Client: This site has a histidine on a helix, with a leucine further along the same face. The target is the ribonuclease P protein component of a Bacillota bacterium: MKREFRILKHEEFREILSESPFEKSSCFVIHFRKNGNGKLRIGINVGKRNGGAVTRNKIKRQIRNIVSLHFDFAKPLDLIILVRPTYSPSLYRNAEEELKGLWTKIGERNFEKENEH

My starting nanobody is: QVQLVESGGGVVQPGRSLRLSCAASGSTFSDLTMGWYRQAPGKQRELVASIGRSGSRKNYADSVKGRFTISRDNSKNTMYLQMNSLKPEDTAVYYCYARAVTEDEDGFYSVYDYWGQGTQVTVSS

In silico complex, binder last:
Amino acid sequence: MKREFRILKHEEFREILSESPFEKSSCFVIHFRKNGNGKLRIGINVGKRNGGAVTRNKIKRQIRNIVSLHFDFAKPLDLIILVRPTYSPSLYRNAEEELKGLWTKIGERNFEKENEH
Amino acid sequence: QVQLVESGGGVVQPGRSLRLSCAASGSTFSDLTMGWYRQAPGKQRELVASIGRSGSRKNYADSVKGRFTISRDNSKNTMYLQMNSLKPEDTAVYYCYARAVTEDEDGFYSVYDYWGQGTQVTVSS
Repeated sequence: MKREFRILKHEEFREILSESPFEKSSCFVIHFRKNGNGKLRIGINVGKRNGGAVTRNKIKRQIRNIVSLHFDFAKPLDLIILVRPTYSPSLYRNAEEELKGLWTKIGERNFEKENEH
Repeated sequence: QVQLVESGGGVVQPGRSLRLSCAASGSTFSDLTMGWYRQAPGKQRELVASIGRSGSRKNYADSVKGRFTISRDNSKNTMYLQMNSLKPEDTAVYYCYARAVTEDEDGFYSVYDYWGQGTQVTVSS
């Protein structure tokens, strides 16, 4: 996932998390907002309850891979993905299905009207 | 961790005004996104108004636009809802709401929602 599609700044995470709606699943919470950038931007946050630094970095890589495969990078959304304590790297296939489902719900909430004309 | 206390509710006639206050403690007030929700009997709790951390970003439910004004005074740790031209349909319990975003020493973000106990507003002749 290219750096231009990443949210890296602390202040942007805080801004999105403080004001934006969310969708949740067993392992993830995704806060989302429309943006004016014409592209998808993704921030990933993993807590110490998910494991040590090596494990948390592996989780981030797994989530970036799933997003790269299944999310539409042309959608003008900022997403913050919070990884819940229930996730571990062994759940990758479940994570793939959960993130795809959340992406569908978020798309319905933000772009459903575009399909009507 | 954050405590919210509403005040200013009461019984008023249609067309009159009330001002609700919400005092916050237990966190840095200027870091909170805040708002007012209401719940009428037999209905779901609904957003009335929200206000960003600095006070410049405000949102209102369509049913209250032009009648209600949300504000905050960060020096007094207090949020307000000025409610003008009250209608019987505004009768509800009004709840103060806050959202805090925290970051731990490892850079993990947590989002916490806090609720007051509510204050009754009754608009009746």

How do they meet?

Consultant: With each chain numbered sequentially, not by an antibody scheme, those target residues are His10 and Leu17. The binder's CDR3 covers both and reaches the target's Asn45 to Lys48, while CDR1 and CDR2 meet the helix. All structures and outcomes here are computed, and no experiment supports them.

Client: The binder's Glu103, in CDR3, rests against the target's His10 and hydrogen-bonds to it. What does E103Y do?

Consultant: Predicted binding is greatly improved, and this mutant becomes the reference. Tyr103 packs against His10 without the hydrogen bond, so an aromatic ring may be the better partner. The loop's new contacts could also contribute: Asp104 and Asp106 form salt bridges with the target's Arg49, and Asp106 bonds backbone to backbone with its Lys48.

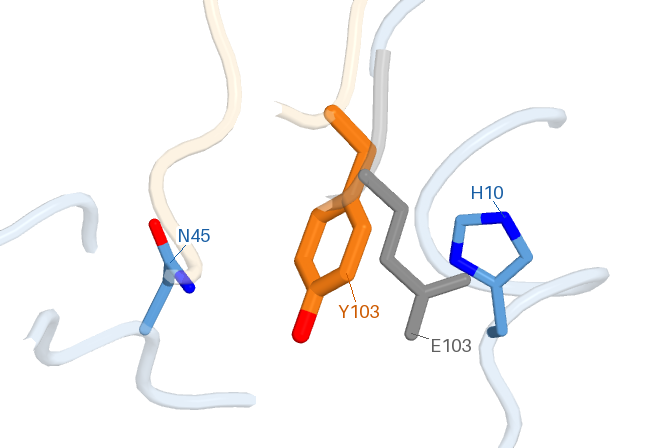
E103Y beside the target's His10 and Asn45, with the old side chain gray, the new one orange and target residues blue. The close-ups each come from a single predicted structure, whose polar contacts are dashed; only those that persist from model to model count as bonds in the text.

Client: Arg53, in CDR2, lies against the target's Arg14, positive next to positive. What about R53K?

Consultant: Predicted binding is essentially unchanged, so Arg53 stays. Lysine leaves a positive charge near Arg14, which presumably preserves any repulsion.

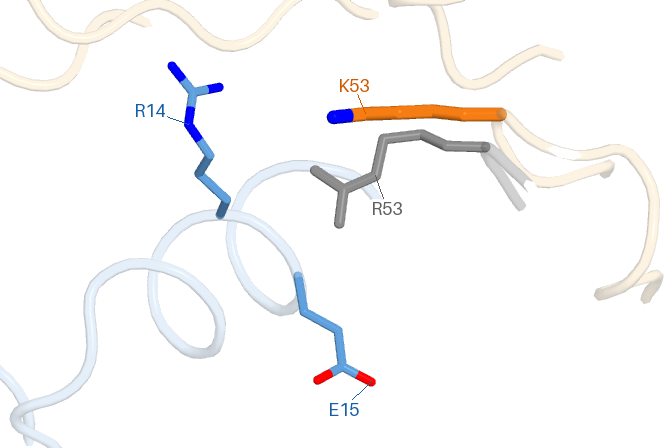
R53K with the target's Arg14 and Glu15.

Client: Phe108, in CDR3, contacts the target's Gly47, Arg49, Asn50 and Pro85. How does F108I fare?

Consultant: The modelled interaction gets much weaker, and the swap is dropped. Ile108 touches the target's Gly47, Lys48 and Arg56, and the salt bridges to Arg49 disappear. A shorter, branched side chain probably cannot fill the ring's place.

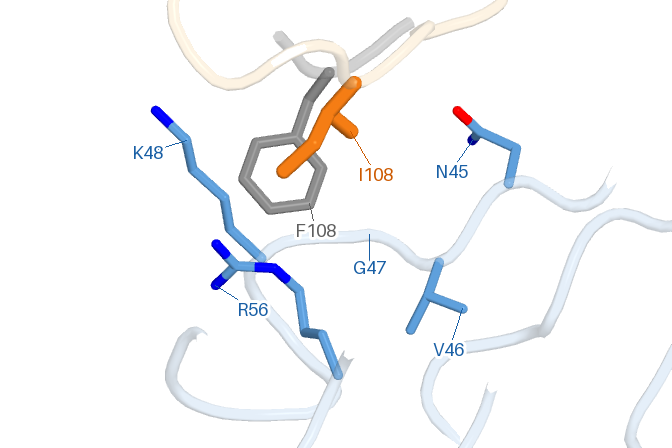
F108I near the target's Gly47, Lys48 and Arg56, with the old binder laid onto the new pose.

Client: And F108Y, replacing that same ring?

Consultant: That is expected to help, and it joins Tyr103 in the reference. Tyr108 keeps the ring's contacts and adds hydrogen bonds to the target's backbone at Gly47, Arg49 and Asn50, and to the Asn50 side chain. The hydroxyl likely satisfies polar groups that phenylalanine could only lie against.

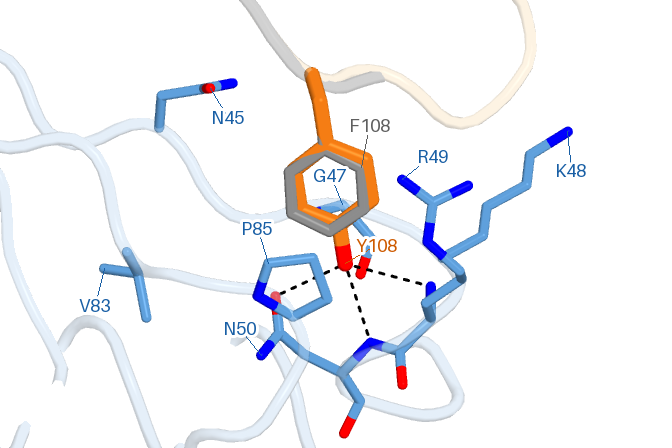
F108Y among the target's Gly47, Arg49, Asn50 and Pro85.

Client: What if R53E, D104W and Y108E come together? The binder's Arg53 adjoins the target's Arg14, Asp104 now only grazes its Arg49, and Tyr108 holds those hydrogen bonds.

Consultant: Predicted binding is sharply reduced, so the reference stands. No reliable pose emerges, leaving no contacts to interpret. Losing the ring at 108 is a plausible cause, but the swaps cannot be separated.

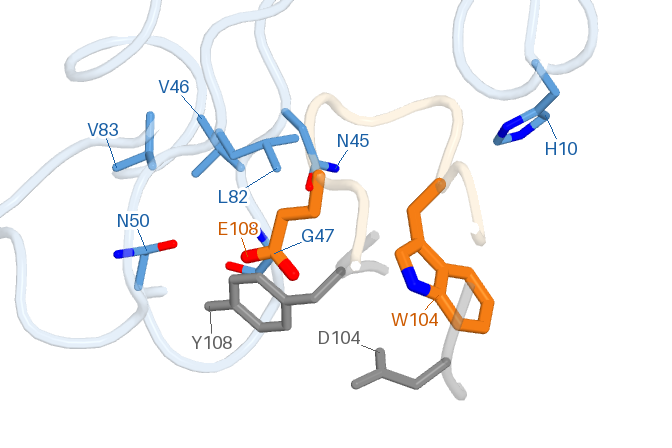
Y108E and D104W laid onto the earlier pose, near the target's His10, Asn45, Gly47 and Asn50.

Client: The binder's Asp106 has a backbone bond to the target's Lys48 and a salt bridge to its Arg49. What happens with D106G?

Consultant: It is expected to hurt and is not kept. Glycine retains the backbone bond but has no carboxylate to offer Arg49, which may account for the cost.

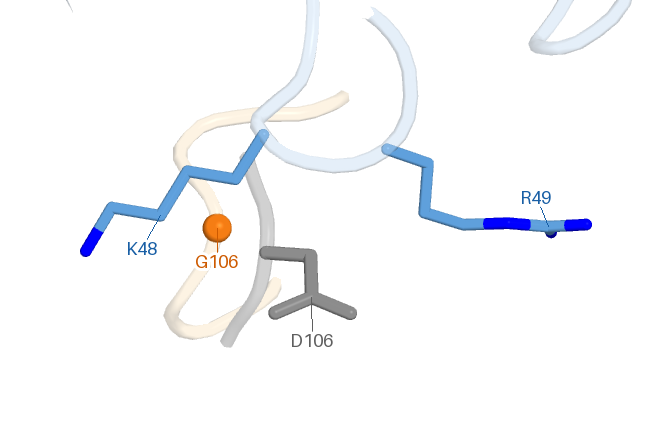
D106G beside the target's Lys48 and Arg49.

Client: The binder's Tyr103 leans on the target's His10. How about Y103T?

Consultant: The modelled interaction becomes far weaker, so Tyr103 remains. Threonine hardly reaches His10, and CDR3 loses hydrogen bonds to the target's Asn45, Gly47 and Lys48. The large ring may both cover the histidine and position the rest of the loop.

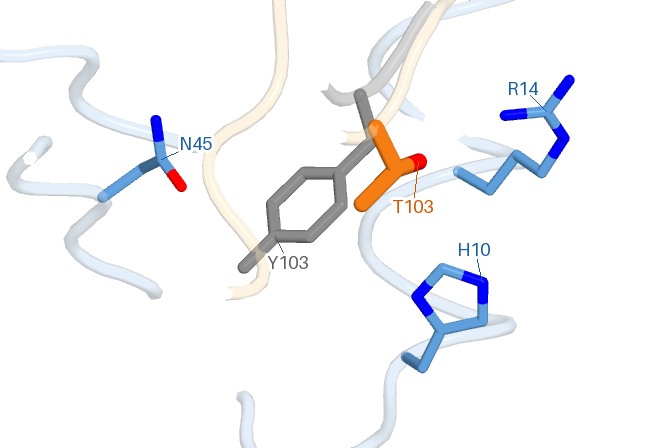
Y103T with the target's His10, Arg14 and Asn45.

Client: And Y108R, where the binder's tyrosine bonds to the target's Gly47, Arg49 and Asn50?

Consultant: Predicted binding falls steeply, and the reference keeps Tyr108. The pose moves, putting Arg108 against the target's Arg56 and the binder's Arg57 near the target's Arg33. Losing the ring and its hydrogen bonds probably matters, and the neighbouring positive charges may add to the penalty.

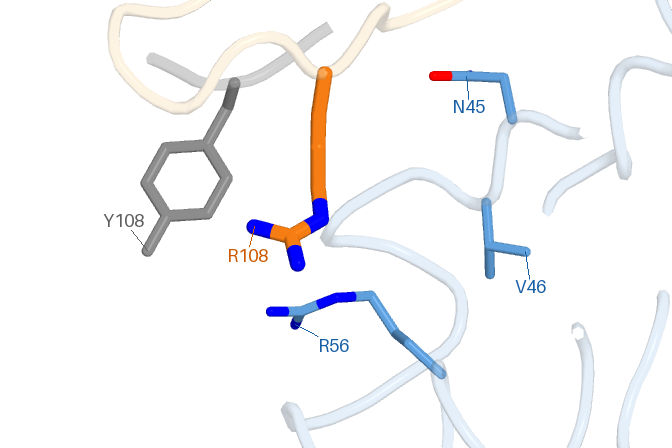
Y108R near the target's Asn45, Val46 and Arg56, with the old binder laid onto the new pose.

Client: Another mutant combines T33I, V101L and Y109V. Thr33, in CDR1, now touches the target's Glu19. In CDR3, Val101 contacts the target's Arg14, Leu17 and Ser18, while Tyr109 bonds to its His10 and Asn45 and lies on its Phe13 and Leu17. What follows?

Consultant: The combination is expected to hurt badly and is discarded. The binder cannot be placed with confidence. Valine would lack the reach and hydroxyl of Tyr109, but either other swap could also be responsible.

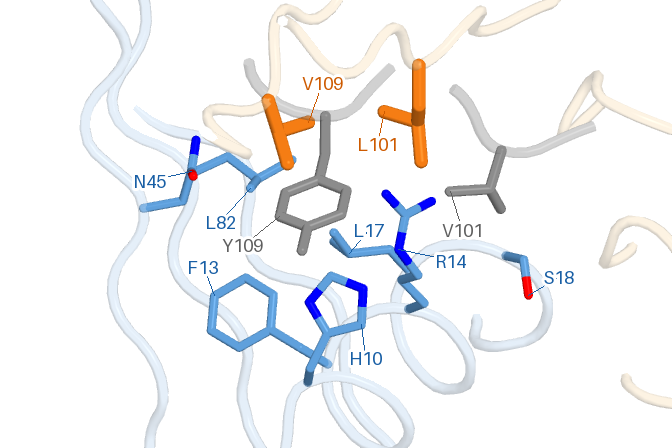
Y109V and V101L with the target's His10, Phe13, Leu17, Ser18 and Asn45.

Client: What about V101Y alone? That valine sits on the helix, its backbone bonded to the target's Arg14.

Consultant: Predicted binding is greatly reduced, with no trustworthy pose, so Val101 stays. My inference is that the space against the helix accommodates a small hydrophobic group but not a bulky ring.

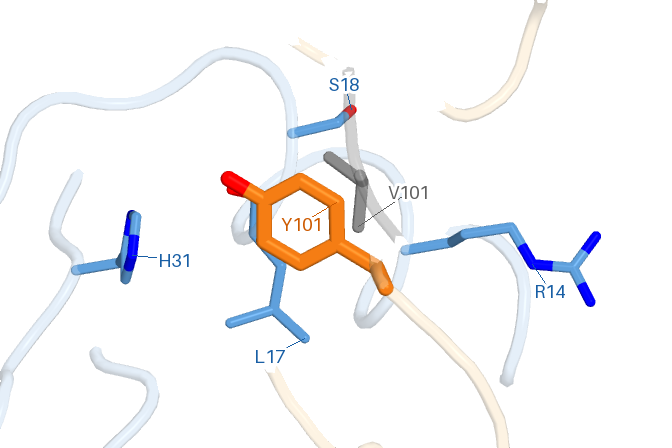
V101Y beside the target's Arg14, Leu17, Ser18 and His31.

Client: Take T33S, R53Y and E105Q together. The binder's Thr33 touches the target's Glu19, Arg53 adjoins its Arg14, and Glu105 in CDR3 just brushes its Lys48. What is the result?

Consultant: The modelled interaction gets stronger, and all three swaps enter the reference. Ser33 hydrogen-bonds to the backbone of the target's Ser18, Tyr53 packs against its Arg14 and Ser18, and Gln105 remains marginal. The binder's Asp31 and Arg57 gain salt bridges to the target's Arg14 and Glu15 respectively, although Arg57 also nears its Arg33. Relieving repulsion at 53, which lysine could not do, is an attractive explanation, but no mutant isolates it.

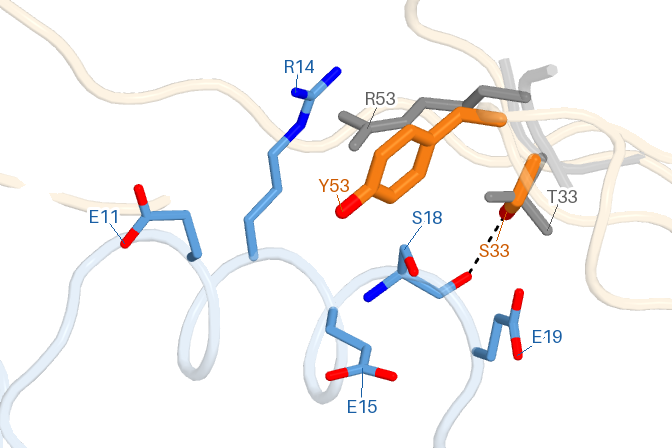
R53Y and T33S with the target's Arg14, Glu15, Ser18 and Glu19.

Client: The binder's Tyr109 still spans the target's His10, Phe13, Leu17 and Asn45. What does Y109R do?

Consultant: It is expected to hurt severely, so the tyrosine is retained. No dependable pose remains. A flexible, charged side chain is probably a poor substitute for a ring on this partly hydrophobic patch.

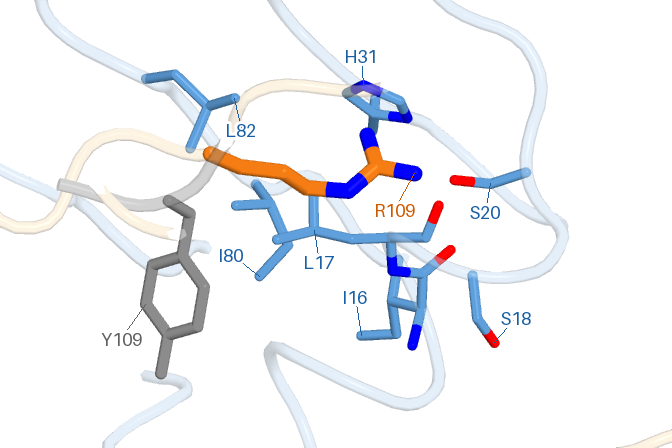
Y109R laid onto the earlier pose, near the target's Leu17, Ser18, His31 and Leu82.

Client: Lys58, in CDR2, makes no lasting contact with the target. And K58I?

Consultant: Predicted binding stays about level, and the reference is unaltered. Isoleucine makes no steady contact either, so the position seems to lie outside the interface.

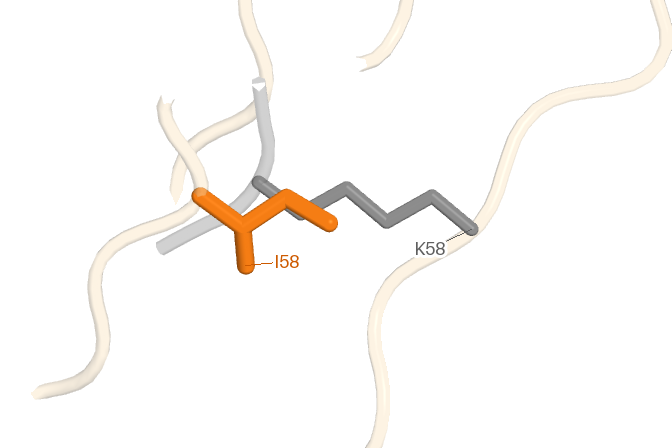
K58I, with no target residue close enough to be drawn.

Client: How does D106G fare in the current reference, where Asp106 bonds to the backbone of the target's Lys48?

Consultant: This time the modelled interaction is about as strong as without the swap, and Asp106 stays. Gly106 keeps the backbone bond. The aspartate here already lacks its salt bridge to the target's Arg49, so there is probably less to lose. A swap's effect can depend on the design around it.

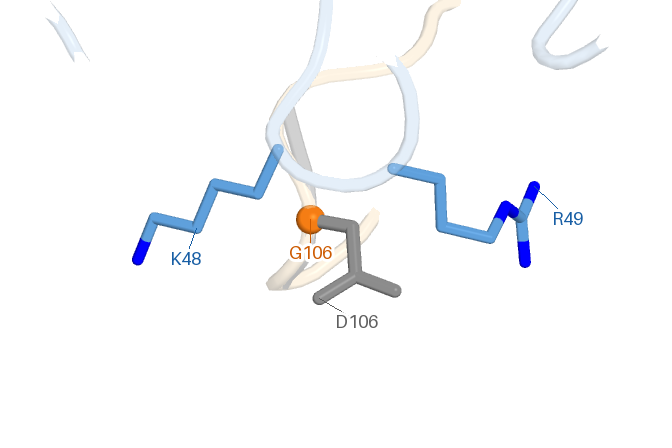
D106G in this reference, with the target's Lys48 and Arg49.

Client: Gly52, in CDR2, scarcely reaches the target's Glu19. What about G52P?

Consultant: It is expected to make little difference and is not adopted. Pro52 rests against Glu19, but the binder's Ser33 loses its bond to the target's Ser18, so gain and loss may cancel.

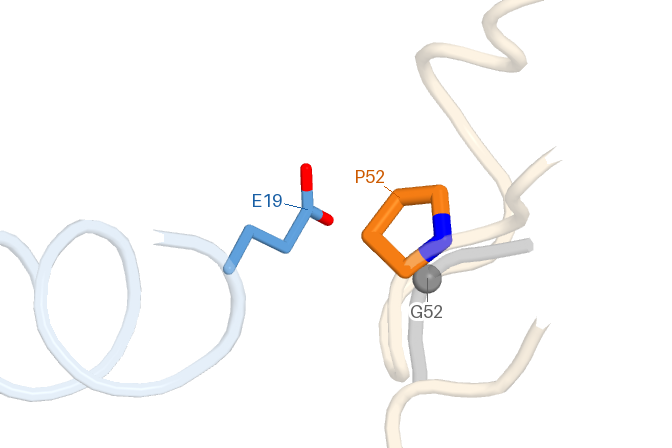
G52P beside the target's Glu19.

Client: Which design comes out best overall?

Consultant: The one carrying T33S, R53Y, E103Y, E105Q and F108Y. Its interface is confidently modelled, and its predicted binding is much improved over the start: QVQLVESGGGVVQPGRSLRLSCAASGSTFSDLSMGWYRQAPGKQRELVASIGYSGSRKNYADSVKGRFTISRDNSKNTMYLQMNSLKPEDTAVYYCYARAVTYDQDGYYSVYDYWGQGTQVTVSS

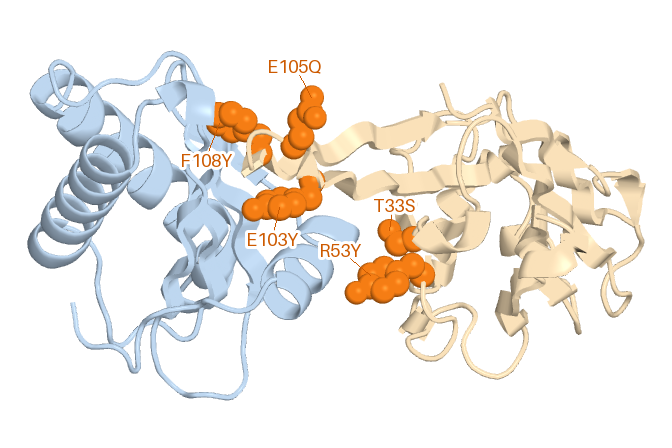
The final complex, with the target pale blue, the binder pale orange and side chains that differ from the start as orange spheres.

Client: So what does this target want from a binder?

Consultant: The predictions favor tyrosines in CDR3: Tyr103 against the target's His10, Tyr108 packing and hydrogen-bonding around its Gly47 to Asn50, and Tyr109 across its His10, Phe13, Leu17 and Asn45. They also favor a compact Val101 on the target's Leu17 and Ser18.

Along the helix, the preferred design has a small polar residue at binder position 33 and an uncharged ring at 53, though these are supported only as a group with Gln105. The binder's Asp31 and Arg57 supply salt bridges and its Arg99 bonds to the target's backbone, but none of them is tested by a swap. Binder positions 52 and 58 tolerate the swaps tried, while Asp106 seems to matter when it pairs with the target's Arg49.

The predictions argue against giving up the rings at 103, 108 or 109, putting arginine at 108 or 109, and crowding the helix with a bulky residue at 101.